Improving a minibinder against a Gluconacetobacter attachment protein

The target is the protein required for attachment to host cells, from Gluconacetobacter.

Target sequence: MTTIDPVTYVVADAHTARLLRHEGPALHTIRHIAATERFAITIAETLNHGVTDGTISRFVLAAPGHLLHAIRAELTAAAQDRLILAEPKELAHLPDHELIDHFDIPATGWP

Starting binder sequence: SEEEERALRAFRHGQKALEEAKEKVRNAEPSKRKEIAREEYDDLLMFLKEVVEDNKGVDSEEVKELAEKVFEQLNEWYKSVVN

Here is the predicted structure of the unmutated complex.
């Protein structure tokens, strides 16, 4: 078991967003982010607050490209420093057990 | 104002994202550059249009000037890649 801060995975589209972490060989949803009119801001604020209060350490984003831009535009410098990778991939419709195969996770783990 | 500052940050992100797109295209295989540029252009254009719509109520000359600049920079870059 690594003692390194866990990586949080964020998958989002226009209607849904959730945060996941490793559980055994797969990812498991730990939080849903409720859809709002200004959804990218809501997602970014969730990440900003989590980085500030220590509940989110390093994280990966997967979302449509324009949504990624919108989220990144609202991240604090501290959250930006914790973003490992932003992928323009639409994965939010997939169930938890299918998600891990869609991330190109380095054999040595994330940096 | 907070609304003005948020709008400025969004358009400045657009400028940063454009520089990232330029570098991505520059590093791509020549045969894929136009395809990658089109994808980056479409994503950025959609994002920037959303920023304009979200900030229509912000009455700021600085915001308007930056927005016009970013759209011009995006369009001029895309033209240079596809022509």
């Amino acid at each position: 078991m690594t003692t390194i801060d866990p990586v949080t995975y964020v998958v989002a589209d226009a209607h849904t967003a959730r945060l996941l972490r490793h559980e055994g060989p797969a990812l498991h949803t730990i939080r849903h982010i409720a859809a709002t009119e200004r959804f990218a801001i809501t997602i970014a604020e969730t990440l900003n607050h989590g980085v500030t209060d220590g509940t989110i350490s390093r994280f990966v984003l997967a979302a449509p490209g324009h949504l990624l831009h919108a989220i990144r535009a609202e991240l604090t410098a501290a959250a930006q420093d914790r973003l490992i990778l932003a992928e323009p991939k639409e994965l939010a419709h997939l169930p938890d057990h299918e998600l891990i195969d869609h991330f190109d996770i380095p054999a040595t783990g994330w940096p | 104002s907070e609304e003005e500052e948020r709008a400025l940050r969004a358009f400045r992100h657009g400028q940063k994202a454009l520089e990232e797109a330029k570098e991505k295209v520059r590093n791509a295989e020549p045969s894929k550059r136009k395809e990658i540029a089109r994808e980056e252009y479409d994503d950025l254009l959609m994002f920037l249009k959303e920023v304009v719509e979200d900030n229509k109520g912000v009455d700021s000359e600085e915001v308007k000037e930056l927005a016009e600049k970013v759209f011009e920079q995006l369009n001029e870059w895309y033209k240079s890649v596809v022509n």

Every structure described here, and every gain, loss or lack of change, is computed rather than measured.

Trial 1. The His13Tyr + Glu19Gln + Met46Gln + Phe47Tyr variant is predicted to leave the binder better able to bind the target. On binder helix 1, Tyr13 lies against the target's His69, Arg72 and Ala73 as histidine did, keeping a hydrogen bond to His69 but losing the one to its backbone. On helix 2, Gln46 still rests on target His66, and its amide adds a hydrogen bond. Tyr47 covers target His69, Ala70 and Ala73 but gives up His66, while Gln19 makes no lasting contact. The new bond may help, though no substitution can be credited alone. This variant becomes the working design.

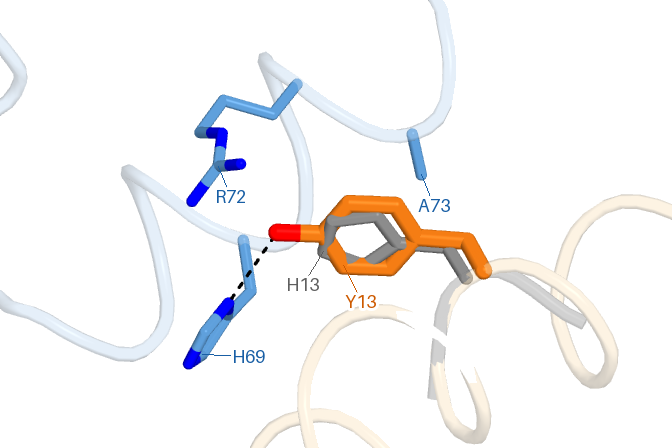
His13Tyr beside target His69, Arg72 and Ala73, with the old side chain in gray, the new one in orange and target residues in blue. Throughout, dashed lines are the polar contacts of just the one model drawn; only those that persist from model to model count as bonds in the text.

Trial 2. Against the target, Arg6His + Glu39Asp is predicted to perform better than the working design. Arg6, on binder helix 1, held a positive charge near the target's Arg38. The smaller, mostly neutral histidine instead nestles against target Glu74 and hydrogen-bonds to it, plausibly trading repulsion for attraction. Binder position 39 has no steady contact in either form. Both substitutions are carried forward.

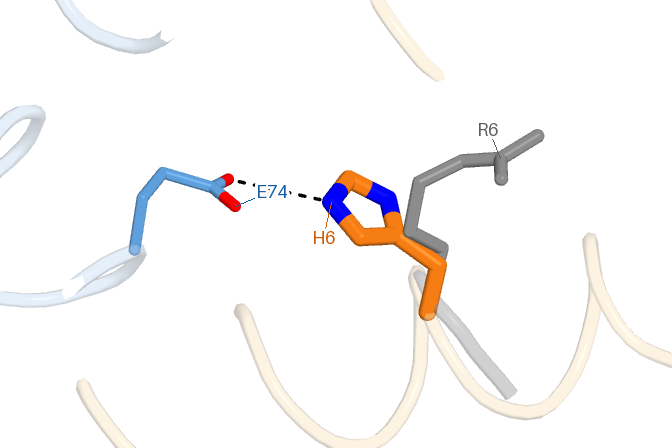
Arg6His beside target Glu74.

Trial 3. The expected effect of Tyr13Thr + Gln46Asn is that binding gets much weaker. In the working design, Tyr13 now hydrogen-bonds to both His69 and Arg72 of the target, and Gln46 bonds to target His66. The variant cannot be placed reliably, so its contacts are unknown. Both replacements are polar but shorter, and may not reach these partners. Neither is kept.

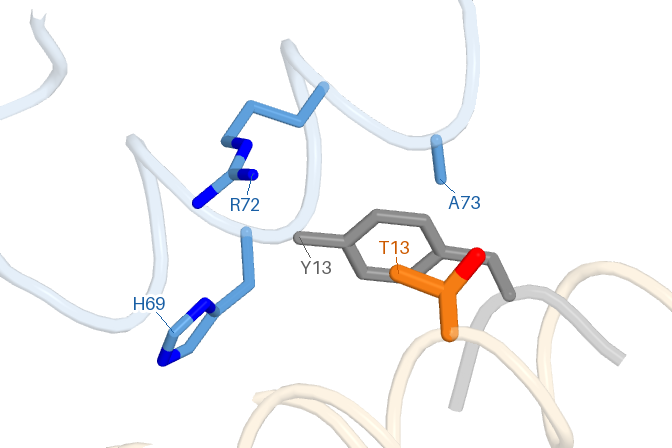
Tyr13Thr with target His69, Arg72 and Ala73.

Trial 4. Modelling suggests that Asp43Glu + Glu50Asp severely hinders recognition of the target. On binder helix 2, Asp43 sits against target Gly65, and Glu50 grazes target His66. No dependable bound structure emerges. Both charges are preserved, which points to length: glycine allows a close approach, and a longer side chain there may not fit. The pair is dropped.

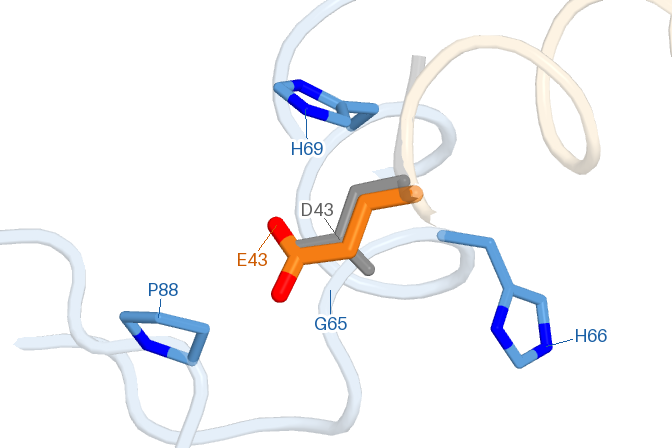
Asp43Glu with target Gly65, His66, His69 and Pro88.

Trial 5. Introduced into the binder, Glu20Gln + Leu44Ile gives a predicted affinity that is badly compromised. Glu20, on binder helix 1, forms a salt bridge with target Arg72 that neutral glutamine cannot reproduce. Leu44, on helix 2, lightly touches target His69, and isoleucine moves its branch nearer the backbone. Either change could be responsible, and the variant's placement is uncertain. The working design stands.

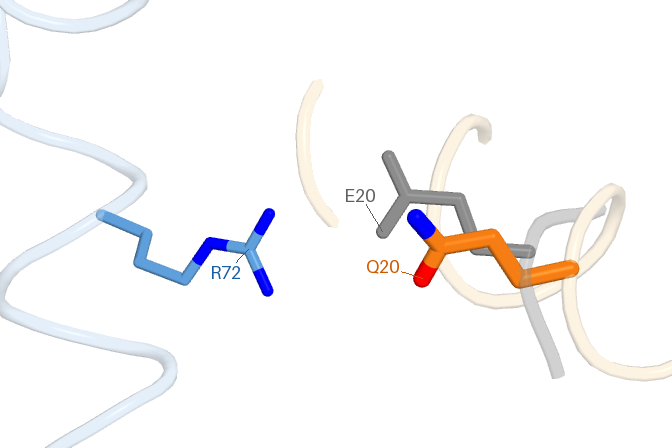
Glu20Gln beside target Arg72.

Trial 6. The Glu20Gln + Leu44Gly variant is expected to leave the binder far less able to bind. The charge that pairs with target Arg72 is again removed, while glycine strips away the side chain at binder position 44 and may loosen the helix. No convincing complex results. Suspicion falls on the shared Glu20Gln, but both trials also alter Leu44. The variant is set aside.

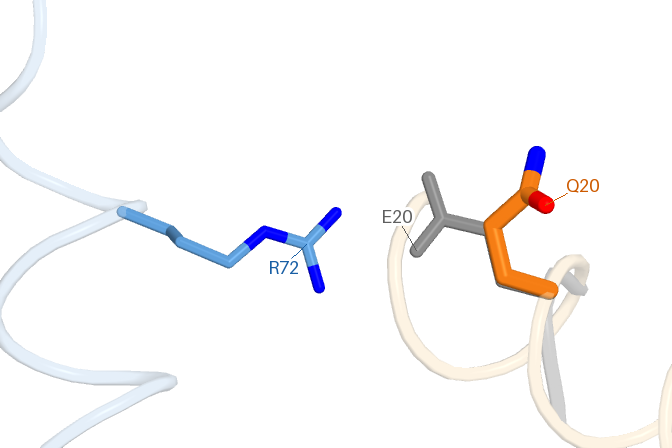
Glu20Gln near target Arg72, with the variant laid onto the earlier design's pose.

Trial 7. Tyr13Pro + Glu50Ile is predicted to perform far worse than the working design. Proline cannot supply tyrosine's hydrogen bonds to target His69 and Arg72, and it tends to kink a helix. Isoleucine puts a hydrophobic group where binder Glu50 skimmed target His66. Proline seems the likelier cause, although there is no trustworthy structure to confirm it. Neither is retained.

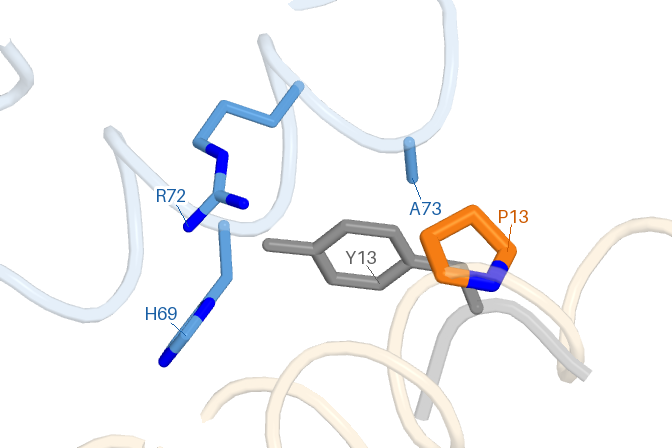
Tyr13Pro overlaid on the earlier design's pose, with target His69, Arg72 and Ala73.

Trial 8. The computed effect of His6Arg + Arg12Asn + Tyr13Leu + Tyr47Phe is much weaker binding. Binder positions 6 and 47 revert to their starting residues, and Arg12 has no steady contact to lose. Leucine is hydrophobic but lacks the flat ring and hydroxyl that Tyr13 presents to target His69 and Arg72. With the binding mode unresolved, the loss cannot be divided among the substitutions. All are discarded.

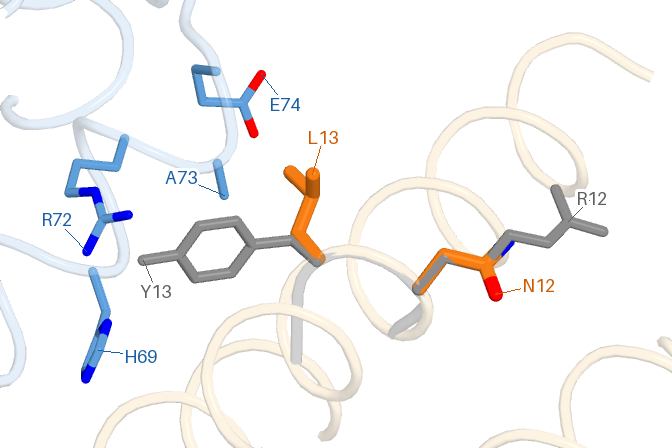
Tyr13Leu and Arg12Asn overlaid on the earlier design's pose, with target His69, Arg72, Ala73 and Glu74.

Trial 9. Our model suggests that Ala17Leu + Leu44Ile greatly hinders recognition. Binder Ala17, on helix 1, and Leu44, on helix 2, both brush target His69. A bulkier residue at 17 may crowd that histidine, or isoleucine may fit poorly beside it, but the variant finds no clear position on the target. The working design is unchanged.

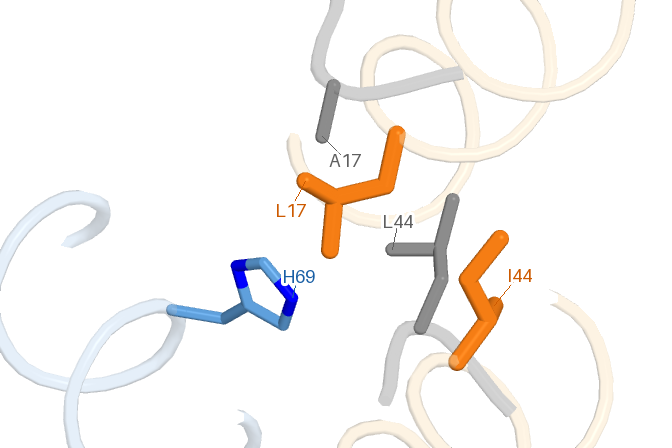
Ala17Leu and Leu44Ile with target His69.

Trial 10. Introducing Lys49Glu + Phe71Ile gives an improved predicted affinity. Binder position 49 is on helix 2 and position 71 on helix 3, and neither makes steady contact with the target before or after. The contacts therefore do not explain the gain. A reversed charge or a smaller hydrophobic side chain might alter how the binder's helices settle together. Both substitutions join the working design.

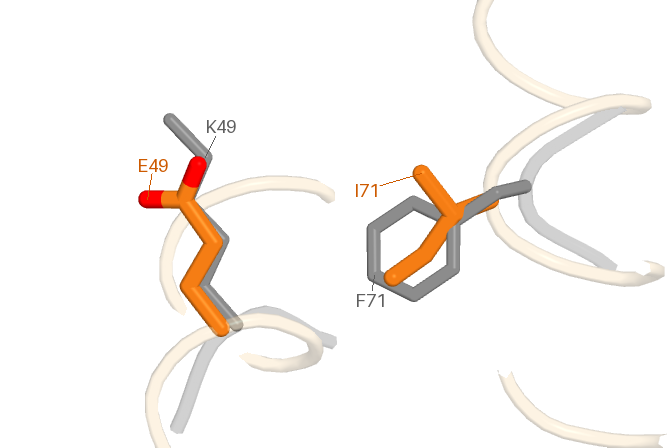
Lys49Glu and Phe71Ile, with no target residue close enough to draw.

Trial 11. The Glu3Asp + Lys79Glu variant is predicted to leave the binder about as able to bind as before. Binder positions 3, on helix 1, and 79, on helix 3, do not engage the target in either version. That may be why shortening one side chain and reversing the other's charge matters little. Neither is adopted.

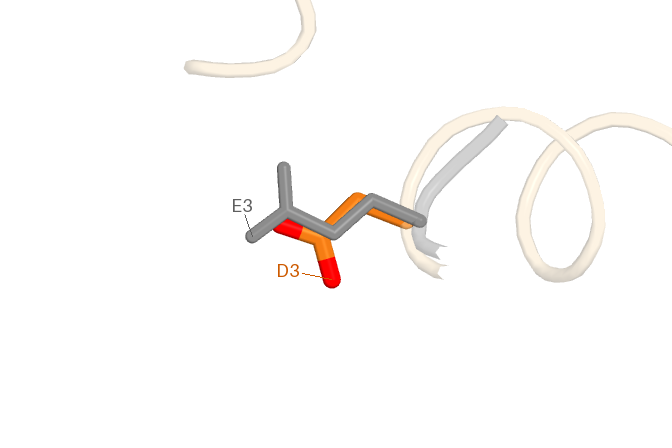
Glu3Asp, with no target residue near enough to show.

Trial 12. In the predictions, Glu29Pro + Lys56Ala performs roughly on par with the working design. Both positions lie in binder loops and make no lasting target contact, old or new. Loops generally accommodate proline more easily than the middle of a helix does. The working design stays as it is.

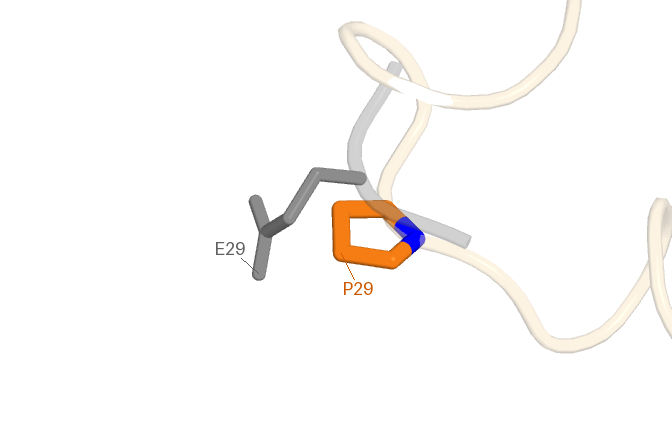
Glu29Pro, with no target residue within drawing range.

Trial 13. The expected effect of His6Lys + Glu20Arg + Leu44Gln + Tyr47Gln is a large weakening of binding. The binder gives up the histidine that bonds to target Glu74, and position 20 takes on the same charge as its partner, target Arg72. Polar glutamines replace Leu44, which now packs against target His69, and the ring of Tyr47. No reliable complex is found, and any of these changes could contribute. None is kept.

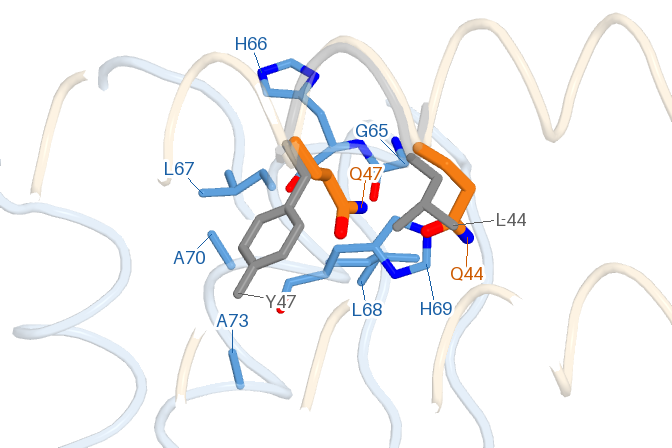
Tyr47Gln and Leu44Gln overlaid on the earlier design's pose, with target Gly65, His66, Leu67, Leu68, His69, Ala70 and Ala73.

Trial 14. Modelling suggests that His6Arg + Tyr47Phe hinders recognition. Binder Arg6 forms a salt bridge with target Glu74 but again brings its charge close to target Arg38. Phe47 lies against the same target residues as tyrosine: His69, Ala70 and Ala73. Repulsion may outweigh the new salt bridge, though the missing hydroxyl could also matter. The loss is milder than in trial 8, hinting that Tyr13Leu or Arg12Asn did further harm there, although the working design has since changed. His6 and Tyr47 remain.

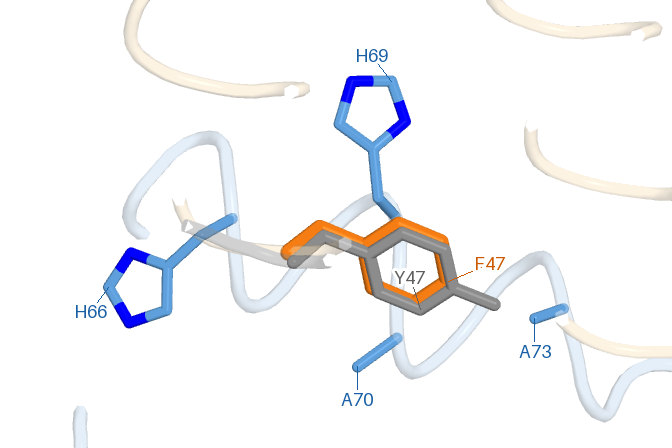
Tyr47Phe with target His66, His69, Ala70 and Ala73.

Trial 15. With Tyr13Asn + Ala17His + Gln46Leu + Tyr47Gln, the computed affinity is severely compromised. Both binder tyrosines that lie against target His69 and Ala73 become smaller amides, and histidine adds bulk at position 17. Leucine cannot make glutamine's hydrogen bond to target His66. Lost aromatic packing is a reasonable explanation, but the new contacts cannot be determined. The variant is not carried forward.

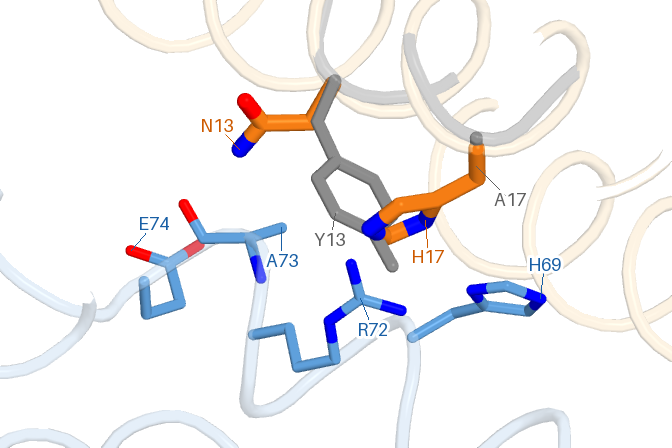
Tyr13Asn and Ala17His overlaid on the earlier design's pose, with target His69, Arg72, Ala73 and Glu74.

Trial 16. The Tyr13Phe + Tyr47Glu + Glu50Lys + Asp54Lys variant is predicted to be far less able to bind. Phenylalanine keeps the ring at binder position 13 but loses the hydroxyl, and Glu47 would put a charge against the target's nonpolar Ala70 and Ala73. The lysines reverse two charges on helix 2, although Asp54 no longer holds the salt bridge to target Arg38 that it had in the starting design. Without a credible bound structure, these effects remain entangled. The working design is retained.

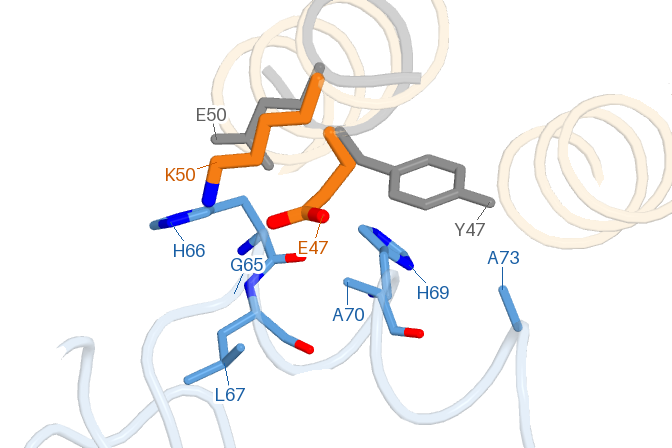
Tyr47Glu and Glu50Lys overlaid on the earlier design's pose, with target Gly65, His66, Leu67, His69, Ala70 and Ala73.

Trial 17. Against the target, Glu3Asp + Lys16Arg is expected to perform about as well as the working design. On binder helix 1, position 3 still has no steady contact, and arginine at 16 only skims target Gln80, as lysine did. Such conservative changes at the margin appear to be tolerated. Neither is taken up.

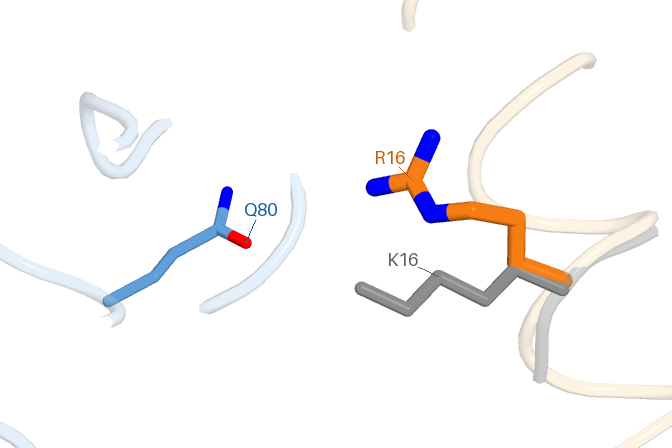
Lys16Arg beside target Gln80.

Trial 18. The predicted effect of Ala17Val + Leu44Ile is that binding gets much weaker. Binder Ala17 grazes target His69, and Leu44 rests against it. Both replacements branch next to the backbone, which helices tend to disfavor, and the variant has no well-defined placement. Every variant containing Leu44Ile fares poorly, so that substitution could explain the loss without any help from Ala17Val, but it is never tested alone. The pair is rejected.

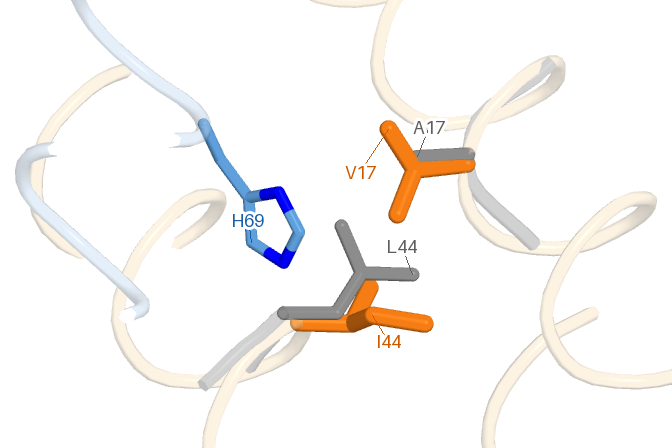
Ala17Val and Leu44Ile with target His69.

The best design overall is the working design from trial 10, which is predicted to bind far better than the start and has a confidently modelled interface. It carries Arg6His + His13Tyr + Glu19Gln + Glu39Asp + Met46Gln + Phe47Tyr + Lys49Glu + Phe71Ile.

Final binder sequence: SEEEEHALRAFRYGQKALQEAKEKVRNAEPSKRKEIARDEYDDLLQYLEEVVEDNKGVDSEEVKELAEKVIEQLNEWYKSVVN

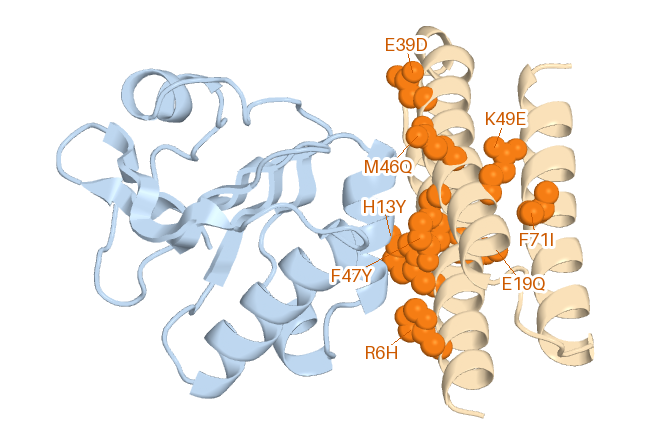
The whole final complex, with the target in pale blue, the binder in pale orange and the side chains that differ from the start as orange spheres.

The predictions favor a binder whose first two helices cover the target's helical stretch from Gly65 to Glu74. On helix 1, they favor histidine at 6 to hydrogen-bond with target Glu74, tyrosine at 13 to pack against and bond with target His69 and Arg72, and an acidic residue at 20 to pair with that arginine. On helix 2, they favor a short aspartate at 43 against target Gly65, leucine at 44 against target His69, glutamine at 46 to bond with target His66, and an aromatic ring at 47, tyrosine in the best design, over target His69, Ala70 and Ala73.

The predictions disfavor variants that put a positive charge at binder position 6 or 20, lose either tyrosine, enlarge Ala17 or replace Leu44. Because substitutions always come in groups, each of these preferences is an inference. Changes confined to positions with little or no target contact are predicted to be neutral or helpful, so those are the safer places to vary.